# Designing a minibinder against CcmA

The target is the archaeal cell shape determination protein CcmA.

Target sequence: MIKKNEDNSNKQNEKRAVISSSGDLKEFEEHVSASGSTKISGGKVNKSLRISGSGIINGDLECNGLTSSGVIKGSGNITVHGDISSSGSFNIAGFLTGEEDADFSGSAEIGNVINIQGSLIASGSFKAGHFVRGEQGIKLSGSSEINGNLSSEKNITIDGSTYIEGNVVAEDVLFGVSREKIKKQHYKIHGSILAKNNVDIIKTHVEGDIKGKVVTIGQGSEILGTVYYVDNIEIDKKAKLTNESIQIKLDEL

Starting binder: MKKPIEVEFKLKGQGGKSVKLIAKNIPELLKEAVKLRKALKKAGLGDAITSSDIIKAFLIAMDDLGDYNSAAMKKLMKELRKID

Predicted complex (target, then binder):
Amino acid sequence: MIKKNEDNSNKQNEKRAVISSSGDLKEFEEHVSASGSTKISGGKVNKSLRISGSGIINGDLECNGLTSSGVIKGSGNITVHGDISSSGSFNIAGFLTGEEDADFSGSAEIGNVINIQGSLIASGSFKAGHFVRGEQGIKLSGSSEINGNLSSEKNITIDGSTYIEGNVVAEDVLFGVSREKIKKQHYKIHGSILAKNNVDIIKTHVEGDIKGKVVTIGQGSEILGTVYYVDNIEIDKKAKLTNESIQIKLDEL
Amino acid sequence: MKKPIEVEFKLKGQGGKSVKLIAKNIPELLKEAVKLRKALKKAGLGDAITSSDIIKAFLIAMDDLGDYNSAAMKKLMKELRKID
């Protein structure tokens, strides 16, 4: 429970998070709202957290939802059983896992893995120190740096300048094509793009391979590996392929 | 011959001792991870290898294999929540 006093009769091995705030700290049926300068000790909160102002999380946190509109800084890992939403600065040193959706409209930096069982949307600055997974889709429309694999069971759409150290794995992979002509956008993938269906990219440098059923490689793209396609390939005259593309069978994808 | 999945945990505060889980696939790793967490809690060693440590290692194992078994991940989260 979150409040100014502690429950000394708590016999559970489960650590309860202790929440203190210089502003309002209000508990509701399904959430706790904190404003001002908020400190959260590591542990469990069986409610959603809504933090405005400044929030410092010391240690590993487990909660049922996390909404932040100010500054969040966490030293450990955060496990969220519901939605994650941050419109301010969100900086976590450890991993972040969410059982529903995550939406970062401000800046976000996750020092390790981010694993979202729902959809992951980041429209501001986004940095991850390890792999990133959004099971139900990923949309990155600000600048991003991902120091691992980027994967989804659904679509990955990127419309902001992005660097990805690992592979991009999804059903459809779309870089730069869902927005109008963006004059200064660049996408750099150190690994391979492995799609179950469509790959549609522009202004994208790929050091590894590209695999997909239908592959469209637009202007400003450079592929250093080999492009494998099942059904169709389109290559813009201003795109550069290092190796000849290879048509493969669906069971080879 | 398929390589087994190996995940090693250092027991914090136990003199550098470690525990290794070996499994042939992700579903079996799930069973071993849950068993480990139960044993640790029963032995009073819940802080030596935490649920967060297990979650991290499980996520990395799936990523290393390219086997994003969402059902296993959901079950791991549910089981750890029951134990803790």

Every structure and binding effect here comes from computer prediction, and none has been measured.

## L59V+S70Y

The binder's L59, in helix 2, rests against target N115 and F131, while its S70, in helix 3, hydrogen-bonds to target E135. What is the predicted consequence of L59V+S70Y for binding?

Decline, and a steep one. The binder can no longer be placed reliably. Valine may be too short or tyrosine too bulky, but this design cannot separate the two.

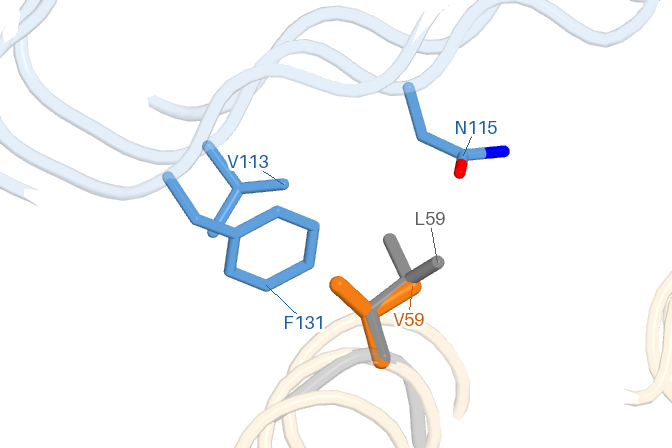
L59V overlaid on the earlier pose, with the old side chain gray, the new one orange, and target V113, N115 and F131 blue. Dashes in these pictures mark polar contacts in a single prediction; the text counts only contacts that most of the models share.

## M77L

The binder's M77, in helix 3, only grazes target T79, H81, T97, E99 and Q117. Does M77L strengthen its predicted hold?

Yes, greatly. L77 packs against target E99, and binder S70 gains a hydrogen bond to target Q117. Branched, less flexible leucine probably settles more firmly here than methionine. This becomes the working design.

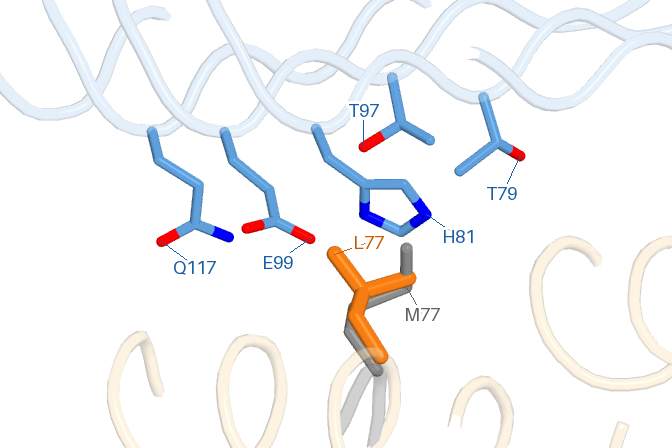
M77L beside target T79, H81, T97, E99 and Q117.

## S52N

In helix 2, binder S52 hydrogen-bonds to target D60 and touches target N77 and F95. Is predicted binding diminished by S52N?

Yes, severely. N52 bonds instead to target T79 and the backbone of target L61 and N77. The pose shifts, bringing binder D53 near the like-charged target D60 and breaking binder D63's bond to target N149. Asparagine may be awkwardly large here, so S52 stays.

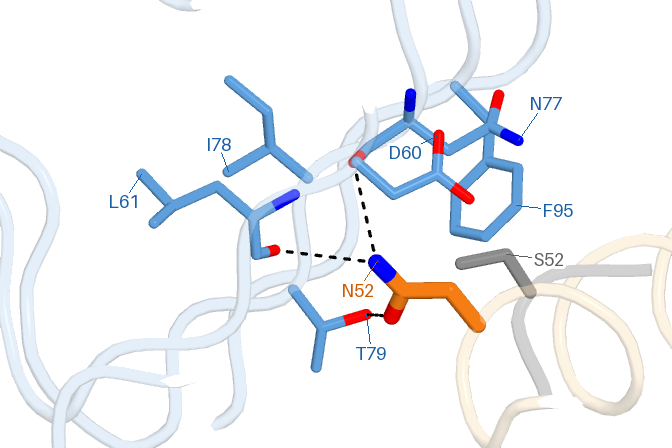
S52N with target D60, L61, N77, T79 and F95.

## E8I

Binder E8, in strand 1, has no lasting contact with the target. How does E8I affect predicted binding?

It doesn't, really. Isoleucine finds no steady partner either, presumably because this position lies outside the interface. The working design keeps E8.

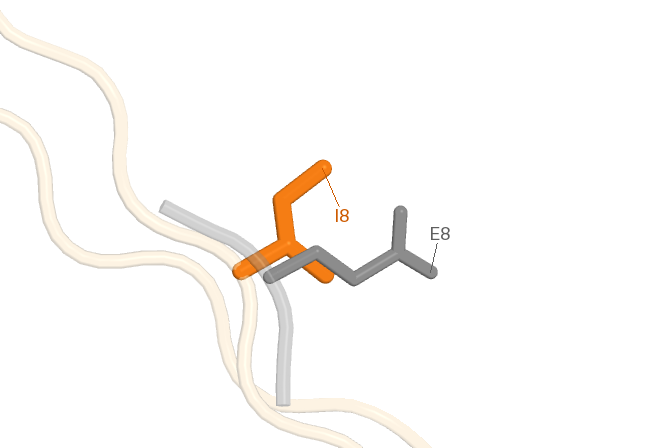
E8I, with no target residue near enough to draw.

## Y68W+K74R

The binder's loop residue Y68 lies against target F131 and R133, and its K74, in helix 3, against target Q117. Is predicted binding worse or better with Y68W+K74R?

Better. W68 keeps both partners, while R74 adds a hydrogen bond to its packing with Q117. Binder S70 switches its bond from target Q117 to E135. Tryptophan's broader ring or arginine's extra donors could explain the gain, and both join the working design.

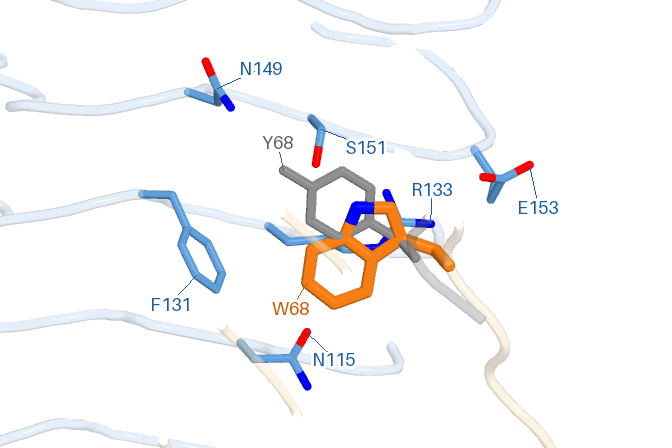
Y68W near target N115, F131 and R133.

## R74N

Binder R74 now both packs and hydrogen-bonds with target Q117. Would you estimate that R74N strengthens, weakens or preserves binding?

Weakens it greatly, by this prediction. N74 still bonds to Q117 but no longer packs against it. A hydrogen bond alone seems insufficient, with arginine's length or positive charge supplying the rest. R74 stays.

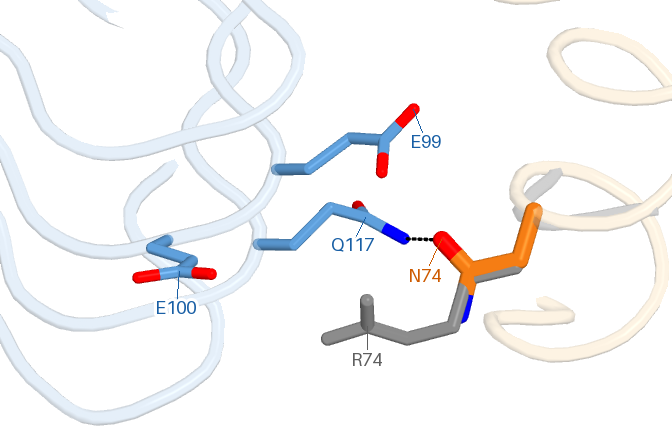
R74N beside target E99, E100 and Q117.

## R81L

Binder R81, in helix 3, hydrogen-bonds to target N64, touches target H81, and makes a backbone hydrogen bond with target K44, despite their like charges. What verdict describes the expected effect of R81L on binding?

Decline. L81 merely leans on K44, and both hydrogen bonds are gone. A purely hydrophobic side chain probably suits this polar patch poorly, so R81 remains.

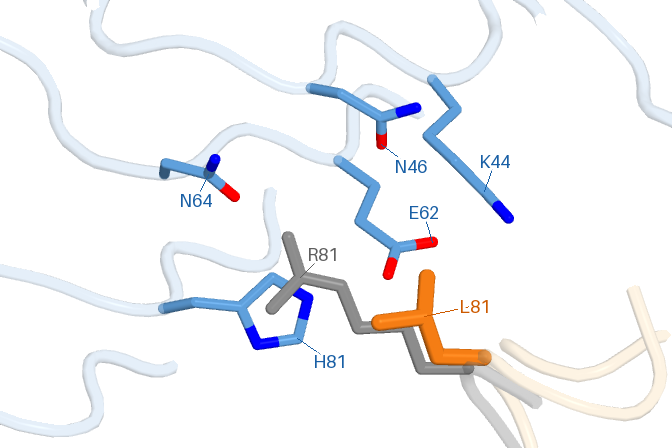
R81L among target K44, E62, N64 and H81.

## L59T

In the working design, binder L59 packs against target N115. Does L59T tighten the modelled interaction?

No, it becomes much weaker. T59 touches target F95, N115 and F131 and even hydrogen-bonds to N115, but the pose moves. Binder S52 loses its contacts, and binder D53 approaches target D60. Leucine's hydrophobic reach may be what holds helix 2 in position, and it is retained.

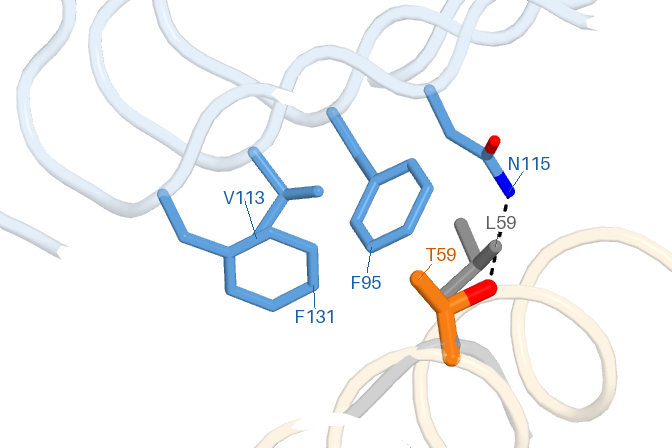
L59T with target F95, V113, N115 and F131.

## S52A

Binder S52 still hydrogen-bonds to target D60 and sits against target N77 and F95. Does S52A diminish predicted binding?

No, it is essentially undiminished. A52 gives up the hydrogen bond but keeps both packing contacts, suggesting that small size matters more than the hydroxyl. With no clear gain, serine stays.

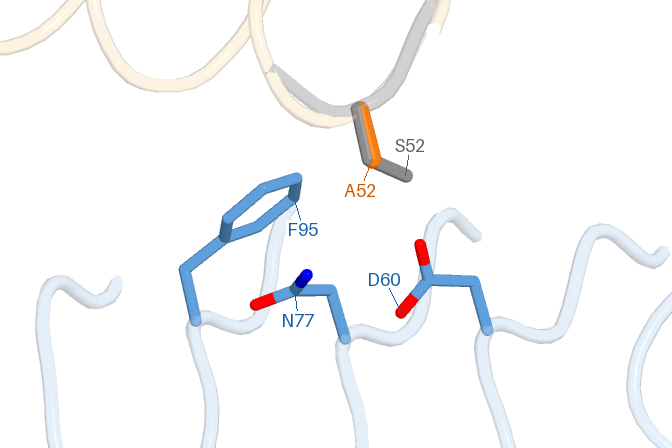
S52A beside target D60, N77 and F95.

## W68F+R74E

Binder W68 covers target F131 and R133, while binder R74 packs and bonds with target Q117. What does W68F+R74E do to expected binding?

It harms it badly, and no trustworthy pose emerges. Phenylalanine offers a smaller ring, and glutamate reverses a charge near the acidic target E99 and E100. Either could be responsible, and neither is kept.

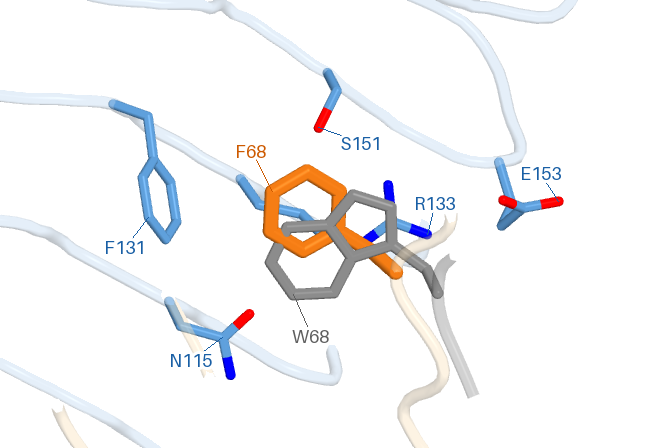
W68F overlaid on the earlier pose, near target N115, F131 and R133.

## S52N+L77M

Binder S52 contacts target D60, N77 and F95, and binder L77 rests on target E99. Should binding be worse or better with S52N+L77M?

Worse, in the prediction. This time N52 keeps the bond to D60, though it loses target N77. M77 only brushes the surface, and binder R81 loses its backbone bond with target K44. Asparagine and methionine have each fared worse at these positions before, so both may contribute. The working design is unchanged.

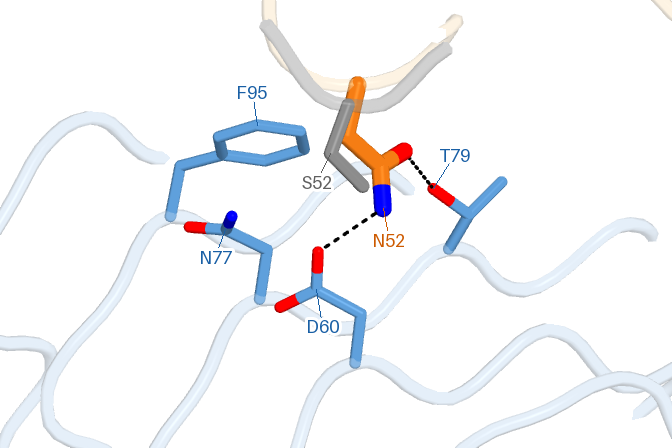
S52N with target D60, N77, T79 and F95.

## K56L

Binder K56, in helix 2, lies against target F95. What is your best estimate: does K56L strengthen, weaken or preserve binding?

Strengthens, by this computed estimate. L56 keeps F95 and also reaches target V113. Both are hydrophobic, so leucine is probably a more natural neighbor than a charged lysine. The mutation enters the working design.

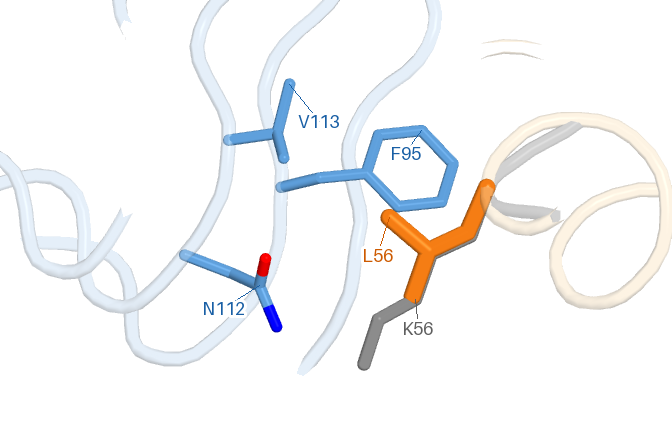
K56L beside target F95, N112 and V113.

## L56F+R81E

Binder L56 touches target F95 and V113, and binder R81 engages target K44, N64 and H81. Which verdict sums up predicted binding with L56F+R81E?

Decline. F56 adds contact with target N112, and E81 forms a salt bridge with K44. However, E81 loses arginine's hydrogen bonds and sits near the negative target E62. That trade may be the cost, though the larger ring at 56 cannot be ruled out. Neither mutation carries forward.

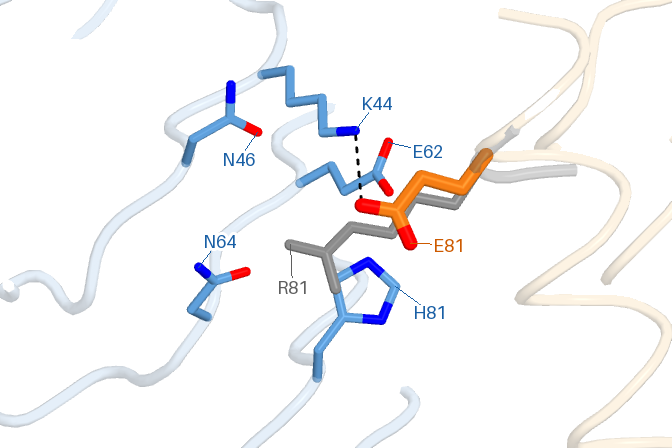
R81E among target K44, E62, N64 and H81.

## M73V

Binder M73, in helix 3, makes only glancing contact with target T97, N115 and Q117. Does M73V give a stronger predicted grip?

No, it stays roughly where it was. V73 packs against Q117, and binder D63 gains packing with target N149, but these additions apparently count for little. M73 is kept.

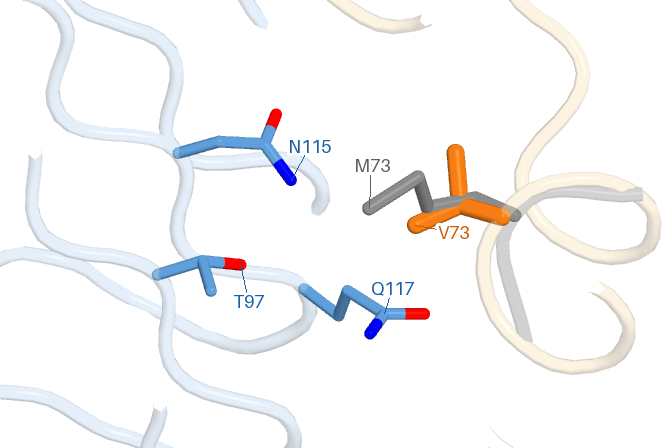
M73V near target T97, N115 and Q117.

## R81N

Binder R81 has its backbone bond with target K44, its bond to target N64 and its contact with target H81. Is modelled binding reduced by R81N?

No, it holds about level. N81 keeps the backbone bond and finds a new hydrogen-bond partner in target E62, while binder I60 picks up target H130 and F131. Set beside leucine, this suggests that hydrogen bonding matters more here than positive charge. The working design retains R81.

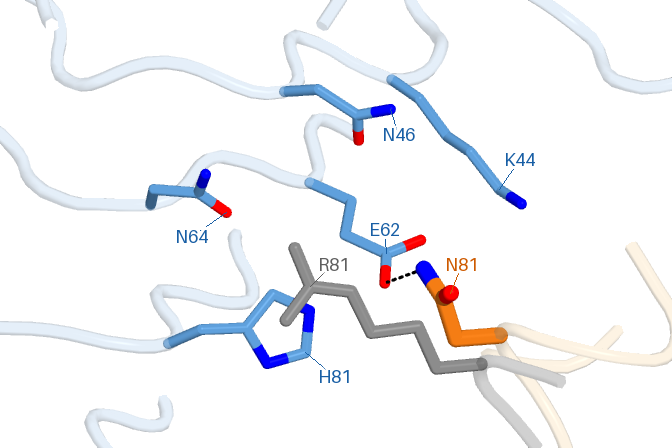
R81N among target K44, E62, N64 and H81.

## I55M+L59D

In helix 2, binder I55 packs against target F95, and binder L59 against target N115 and F131. How is predicted binding affected by I55M+L59D?

Very negatively, with no dependable pose remaining. Burying aspartate's charge beside F131 is a plausible cause, and every design that replaces L59 fares badly. Methionine's share is unknown, and both mutations are dropped.

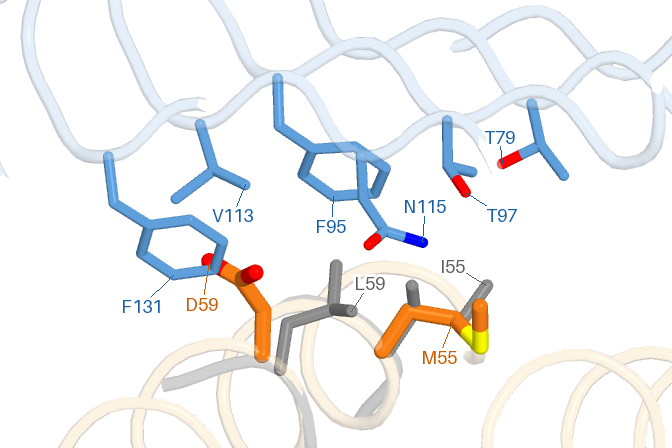
L59D and I55M overlaid on the earlier pose, near target F95, V113, N115 and F131.

## What CcmA wants from a binder

The best design overall carries K56L+Y68W+K74R+M77L. It is predicted to bind far better than the starting binder, with a confidently modelled interface.

Final binder: MKKPIEVEFKLKGQGGKSVKLIAKNIPELLKEAVKLRKALKKAGLGDAITSSDIILAFLIAMDDLGDWNSAAMRKLLKELRKID

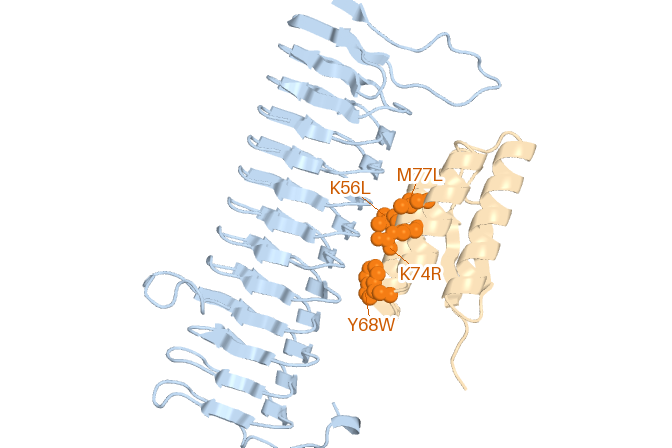
The final complex, with the target pale blue, the binder pale orange, and side chains that differ from the start as orange spheres.

Along binder helix 2, the predictions favor hydrophobic I55, L56 and L59 against the target patch formed by F95, V113, N115 and F131. Binder position 52 does best with something small, either serine or alanine. Binder D63 bonds to target N149 throughout the start and final models alike, though it is never varied.

In the loop and helix 3, they favor a large aromatic at binder 68 over target F131 and R133, and a long, basic side chain at 74 against target Q117, although W68 and R74 are only introduced together. Binder S70 bonds to target E135. Leucine at binder 77, against target E99, gives the largest predicted gain, and position 81 accepts a hydrogen-bonding residue such as arginine or asparagine.

The predictions argue against shorter or polar residues at binder 59, asparagine at 52 or 74, and leucine at 81. Acidic residues at 59, 74 and 81 are also suspect, though each appears only alongside another mutation. New contacts are expected to help only when they leave the rest of the interface in place.